Client: The target is a Rap1a immunity protein domain-containing protein from Terriglobia: MRHLPRLLMLVTIVSCPAAEQMKVGDLYKMCTSSNQIDKTACSFYVLGVFEGAGLGAGAVRDKSGTFRELKDKPFCVPEGLSSAAMELVVKMKMGEDLAVYPQDREMPAVSFVIGVIVHEFPCQKAN

The starting nanobody, numbered sequentially along its chain, is: EVQLVESGGGVVQPGGSLRLSCVASRIPDSRRWLAWYRQTPGNQRDWLATIFRFGFTFYADSVKGRFTVSRDNAKNTVYLQMNSLRPEDTALYYCRDGFHDYWGQGTLVTVSS

In silico complex, binder last:
Amino acid sequence: MRHLPRLLMLVTIVSCPAAEQMKVGDLYKMCTSSNQIDKTACSFYVLGVFEGAGLGAGAVRDKSGTFRELKDKPFCVPEGLSSAAMELVVKMKMGEDLAVYPQDREMPAVSFVIGVIVHEFPCQKAN
Amino acid sequence: EVQLVESGGGVVQPGGSLRLSCVASRIPDSRRWLAWYRQTPGNQRDWLATIFRFGFTFYADSVKGRFTVSRDNAKNTVYLQMNSLRPEDTALYYCRDGFHDYWGQGTLVTVSS
């Protein structure tokens, strides 16, 4: 008779946690902090959303499954725009909005940042 | 100047559906975004959903999976499709133009058992 004591199977469940959605309130705290780490995190978040939105808008698949390049870009960045200027615009718009609509602190920060970018950096019409 | 007019509100049974419309005059630039909010008496307006020109959409957790925002640029119209309506969805529903304080007058949705 053979018995086999098995195991030791320590299955560490390494799950990818659902990505926590940064909220406007959290981003605003980082952007208005006197702490340099927070200010840097604000700058990279805004830049990351900006670069991600630009990349994601370069091509889309229509409902038929056919890839097409967007004819109108969602935004157009002026040459020479600094990341510091972009962060300042985002910070000011969050402050203005939250002063009137404090419940917007619960809005996803990515939605708000994309909204600022598409509003402030429209593409000029071709001549 | 943007003018926003909401419509499509009404009385519906729990579990029912409604489609709200927001017609925006003078949306000269399809790069703008529009958002839906709702308000119950005595409370501030709550954000529900946002749509961007290229089909980017975002939803509040309270309506995700039940509400769908869509856009018809040819008609300058944004829609809010509301399914599986609940009594707590009873509210005055507004559309908003991005960061400007351009709001419609609202359309009332009543979900009564």

Where do they meet?

Consultant: The site is mostly helical. The binder's CDR2 lies against target V110, S111, I114, G115 and V118 and reaches loop residue P74. Its CDR3 and framework cover target H119, M107, P108 and a polar patch of D97, Y101 and D104. All structures and binding outcomes here are predictions, with no measured affinities behind them.

Client: What about W33P/F52Y? In CDR1, W33 touches target G115; in CDR2, F52 touches target I114, G115 and V118.

Consultant: Predicted affinity falls sharply, and no reliable binding arrangement emerges. Proline may distort the backbone while tyrosine crowds the interface, but their effects cannot be separated.

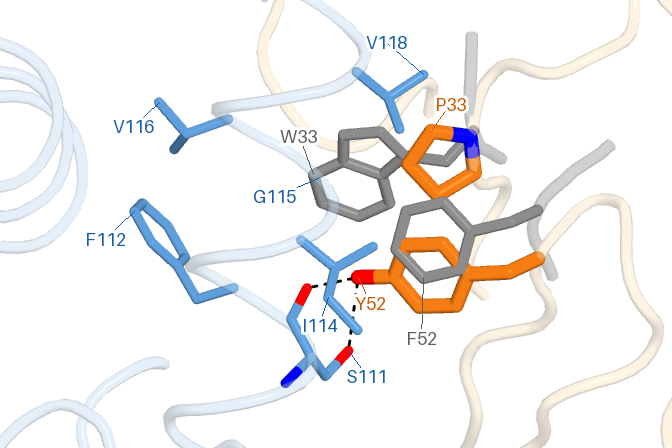
Binder W33P/F52Y near target I114, G115 and V118, with old side chains gray, new ones orange and target residues blue. In every panel, a dashed line is a polar contact in that particular model; the text goes by what most predictions agree on, which may be fewer bonds.

Client: And F52M/F58G? This replaces F52 and another CDR2 ring, F58, which rests on target V110 and S111.

Consultant: That is a predicted loss, with the binder's placement uncertain. Flexible methionine and tiny glycine probably cannot replace the packing of two rings.

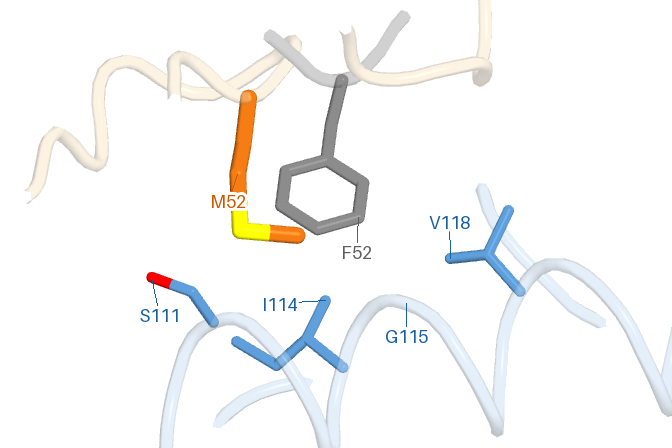
Binder F52M beside target I114, G115 and V118.

Client: How does R31F/F54D/F58S fare? R31 in CDR1 meets target P74 and P122, F54 in CDR2 also meets P74, and F58 covers V110 and S111.

Consultant: It is computed to be highly unfavorable. There are no trustworthy contacts to read, though polar replacements for both CDR2 rings plausibly cost hydrophobic packing. The starting design remains the parent.

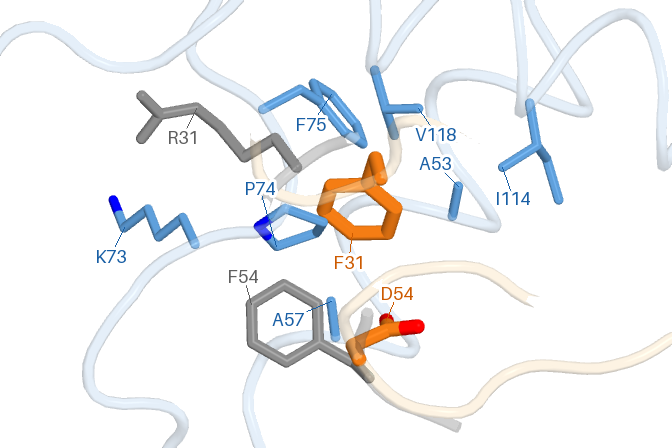
Binder R31F/F54D, overlaid on the parent's pose, near target K73, P74 and F75.

Client: What about R32K/F56W? R32 in CDR1 has no stable contact, and F56 in CDR2 only grazes target I114.

Consultant: Predicted affinity rises, and this variant becomes the parent. W56 rests against target A53, G56 and I114, while K32 stays unengaged. The larger ring probably suits the surface left open by small alanine and glycine residues, although neither change is isolated.

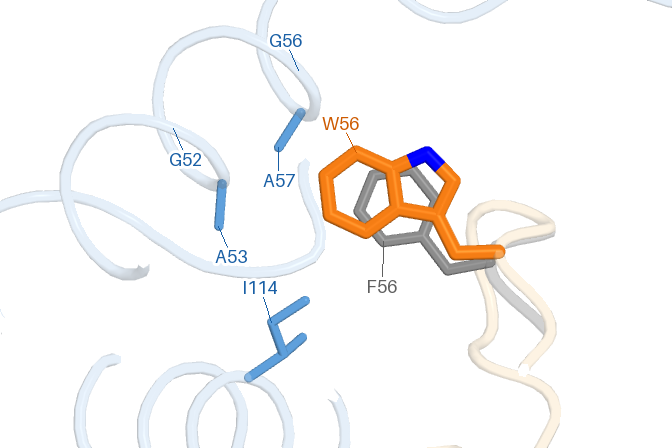
Binder F56W beside target A53, G56 and I114.

Client: What does F52Y do alone, where the ring meets target I114, G115 and V118?

Consultant: It is predicted to be damaging. Y52 hydrogen-bonds to the target backbone at S111 and G115 and still touches I114 and G115, but loses V118. Binder Q44 also leaves target P102. The new bonds apparently do not repay the cost of burying a hydroxyl and adjusting the packing.

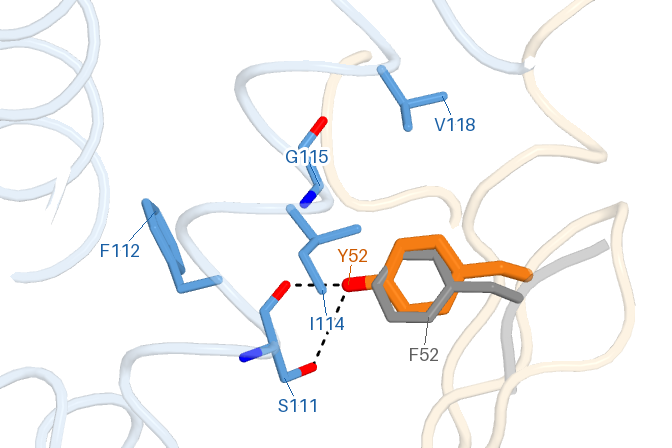
Binder F52Y near target S111, I114, G115 and V118.

Client: And F99E in CDR3? F99 lies across target F112, G115, V116 and H119.

Consultant: Predicted affinity falls. E99 touches and hydrogen-bonds to H119 but gives up the rest, suggesting that a carboxylate is a poor substitute for broad nonpolar coverage.

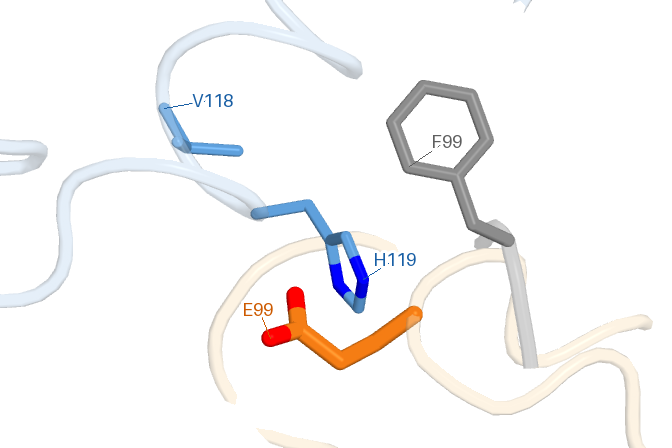
Binder F99E near target V118 and H119, with the parent overlaid on the variant's pose.

Client: How about F54W/F58V/D101T? F54 touches target P74, F58 now spans V110, S111 and I114, and CDR3's D101 hydrogen-bonds to target Y101.

Consultant: Together they give a predicted loss. W54 adds target I114 and V118, but V58 trades V110 and I114 for P108, T101 scarcely reaches Y101, and binder W56 leaves target A53. Those losses seem to outweigh the larger ring's reach.

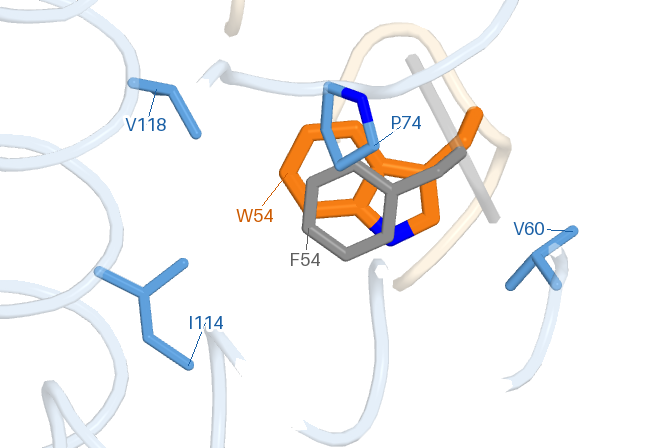
Binder F54W among target P74, I114 and V118.

Client: What if F52D puts an acid where the ring meets target I114, G115 and V118?

Consultant: Predicted affinity falls steeply. D52 only brushes I114, and the binder shifts: W33 gains target M107 and S111, and W47 gains E106, while Q44 loses Q103 and W56 loses A53. A short, charged side chain probably leaves this hydrophobic patch unfilled and is costly to take out of water.

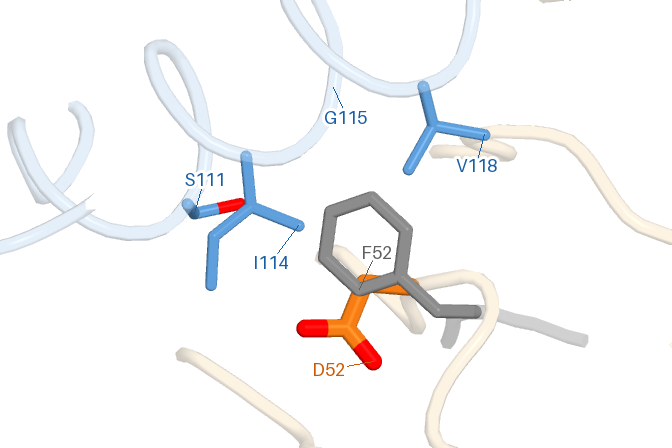
Binder F52D near target I114, G115 and V118.

Client: And W33I/F52Y/F58L? Between them, the old rings cover target V110, S111, I114, G115 and V118.

Consultant: The predicted loss is large, and the modelled complex is unreliable. F52Y is already unfavorable alone; shrinking the flanking rings may compound it.

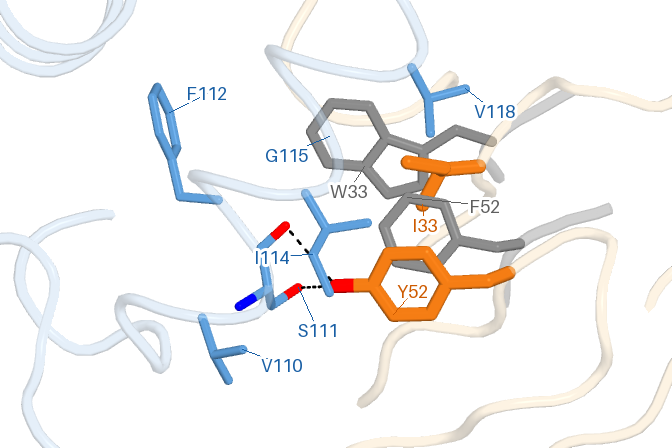
Binder W33I/F52Y near target S111, I114 and G115.

Client: What about R53F in CDR2? R53 forms a salt bridge with target D72.

Consultant: It is predicted to be advantageous and joins R32K/F56W in the parent. The salt bridge goes, but F53 settles on target P74 and binder F54 gains target V118. Aromatic rings pack well against proline, which may be worth more here than an ion pair competing with water.

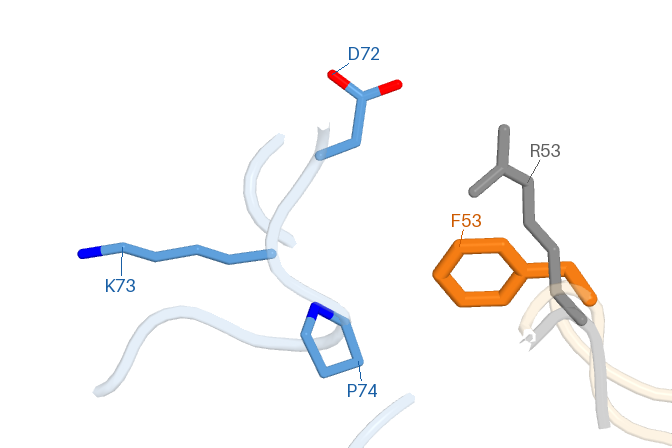
Binder R53F beside target D72, K73 and P74.

Client: How does F54L/F99M compare? F54 contacts target P74 and V118, and F99 contacts G115, V116 and H119.

Consultant: The pair is computed to be unfavorable. L54 merely skims target G56 and A57, while M99 keeps G115 and H119 but loses V116. Binder W33 and F52 gain target F112 and S111 respectively, evidently too little. Ring shape may matter beyond hydrophobicity at one or both positions.

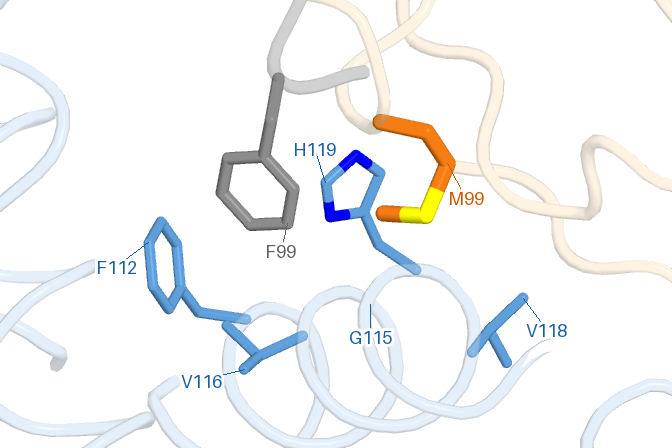
Binder F99M near target G115, V116 and H119.

Client: And F52K/R96H? F52 sits on the target's I114 patch, while CDR3's R96 forms salt bridges with target D97 and D104 and leans on Y101.

Consultant: Predicted affinity falls a long way, leaving no dependable pose. Lysine would bring charge into a nonpolar patch, and histidine is probably too short and too weakly charged to bridge those acids. Either could be responsible.

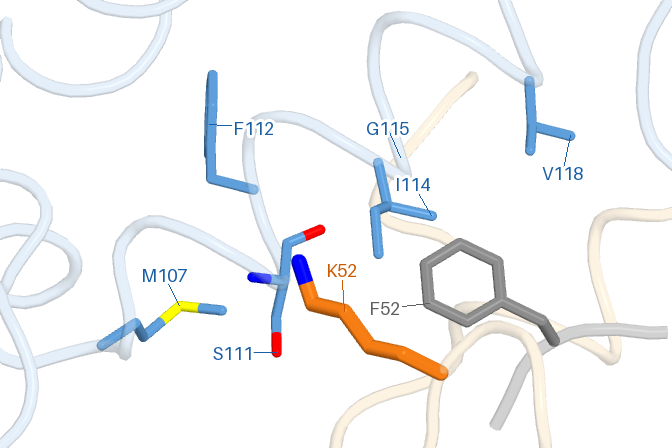
Binder F52K near target I114, G115 and V118.

Client: What about R31L/F53I/W56E? R31 now lacks a lasting contact, F53 touches target P74, and W56 covers target A53, G56 and I114.

Consultant: This is predicted to be damaging. L31 and E56 are unengaged, and I53 hardly meets P74. The binder shifts, bringing K32 to target P74 and W33 to M107, but pulling F52 off G115, F54 off V118 and Q44 off Q103. Lost aromatic packing is a plausible cause.

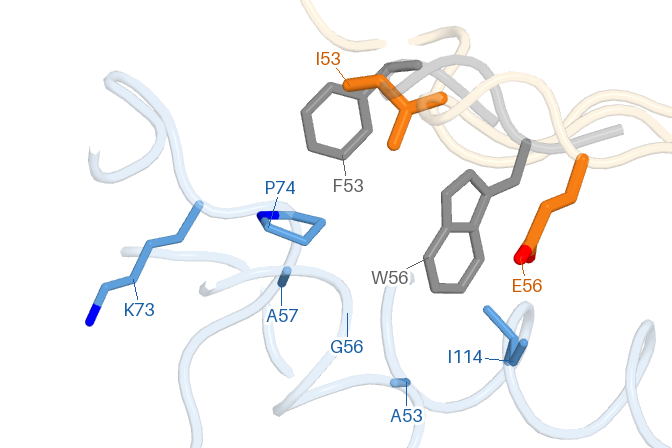
Binder F53I/W56E near target A53, G56, P74 and I114.

Client: And H100Y? This CDR3 histidine just brushes target H119.

Consultant: It is predicted to be tolerated, with essentially no difference, so the parent stays. Y100 makes fuller contact with H119, but an added contact need not bring a net benefit.

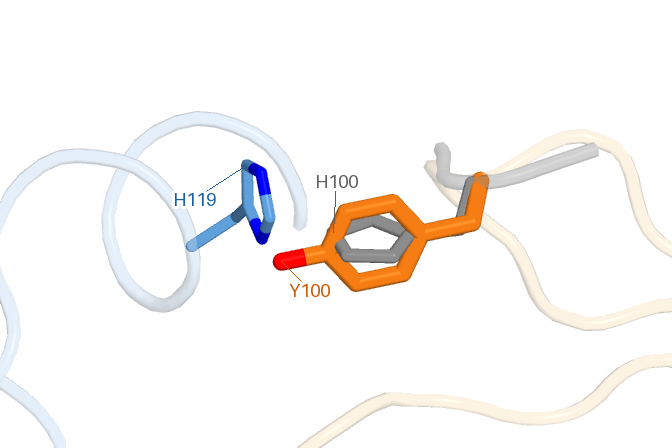
Binder H100Y beside target H119.

Client: How about F53L/F58I/D101T? The old residues contact target P74, V110 with S111, and Y101, respectively.

Consultant: A large predicted loss follows. L53 keeps P74, I58 exchanges V110 for P108, and T101 lets go of Y101. Binder T50 gains a hydrogen bond to target S111, but F52 loses G115 and F54 loses V118. Looser CDR2 packing and the missing bond to Y101 may both contribute.

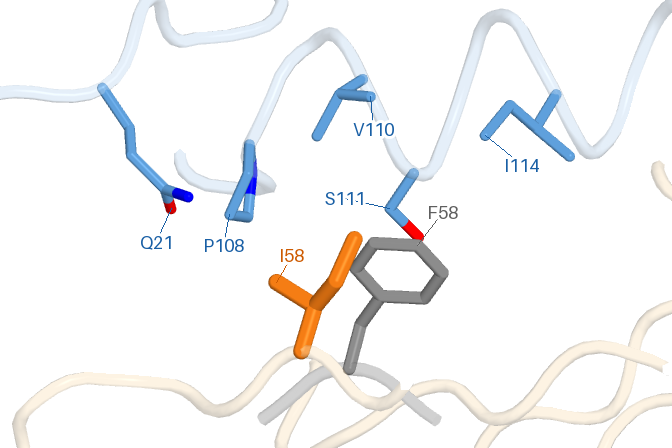
Binder F58I near target P108, V110 and S111.

Client: What does R31H/W33S do? R31 has no steady partner, and W33 touches target G115.

Consultant: Predicted affinity rises, making this the parent. Neither new residue holds a target contact, though binder F58 regains target I114. The contacts do not really explain the gain.

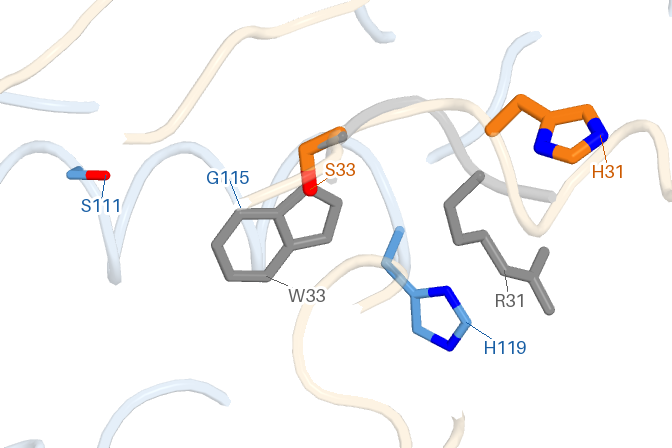
Binder R31H/W33S with target S111, G115 and H119.

Client: And T50S/F58S in CDR2? T50 grazes target S111, while F58 covers V110, S111 and I114.

Consultant: That is computed to be strongly unfavorable. S50 still grazes S111, and S58 hydrogen-bonds to it but loses the ring's packing. The binder moves: F52 trades target G115 and V118 for S111, and F53 picks up A57 and V118. Removing F58 is the likelier cause, though it is not isolated.

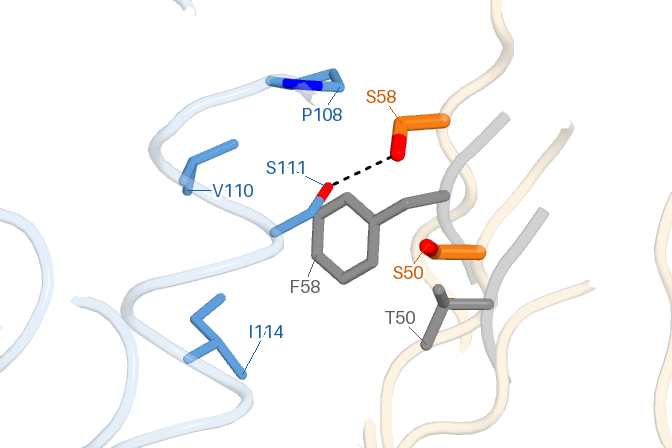
Binder T50S/F58S near target V110, S111 and I114.

Client: What about P28T/S33W/G98L? P28 and S33 in CDR1 and G98 in CDR3 all lack stable target contacts.

Consultant: The result is a predicted gain, and all three are kept. W33 meets target F112 and G115, L98 reaches M107, and T28 stays unengaged. Binder F99 gains target V118, while Y37, Q44 and W56 lose some packing. Leucine against methionine plausibly adds hydrophobic burial, but the credit cannot be divided, especially as W33 is also removed in a favorable variant.

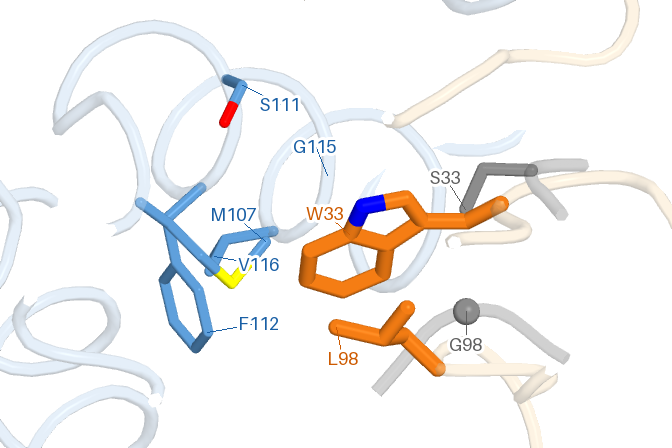
Binder S33W/G98L near target M107, F112 and G115.

Client: Which design comes out best overall?

Consultant: That variant, carrying P28T/R31H/R32K/R53F/F56W/G98L relative to the start. Its predicted gain over the start is large, and its interface is modelled with confidence. Its sequence is: EVQLVESGGGVVQPGGSLRLSCVASRITDSHKWLAWYRQTPGNQRDWLATIFFFGWTFYADSVKGRFTVSRDNAKNTVYLQMNSLRPEDTALYYCRDLFHDYWGQGTLVTVSS

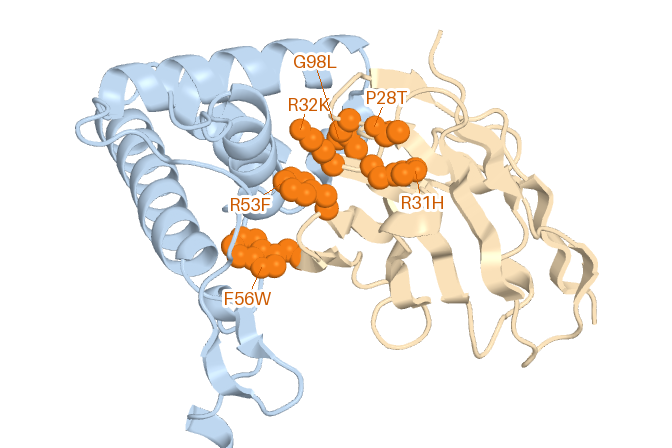
The final complex, with the target pale blue, the binder pale orange and side chains that differ from the start as orange spheres.

Client: What does this target want from a binder?

Consultant: The predictions favor an aromatic CDR2: F52 on target I114 and G115, F53 on P74, F54 on P74 and V118, W56 on A53, G56 and I114, and F58 on V110 and S111. They also favor nonpolar CDR3 side chains, with L98 on target M107 and F99 on V118 and H119. Single changes support phenylalanine at binder positions 52, 53 and 99; the other preferences rest on combinations.

The polar patch keeps matching partners: binder R96 pairs with target D97 and D104, binder Y37 hydrogen-bonds to D104, and binder D101 and W103 hydrogen-bond to target Y101. Binder W47 covers target M107 and P108, although these framework residues are never varied. CDR1's role is less clear.

The predictions argue against charge or a hydroxyl at binder position 52 and an acid at 99, and, less directly, against shrinking the CDR2 rings or replacing R96 or D101. Across the nonpolar face, they favor keeping ring packing over trading it for a new hydrogen bond.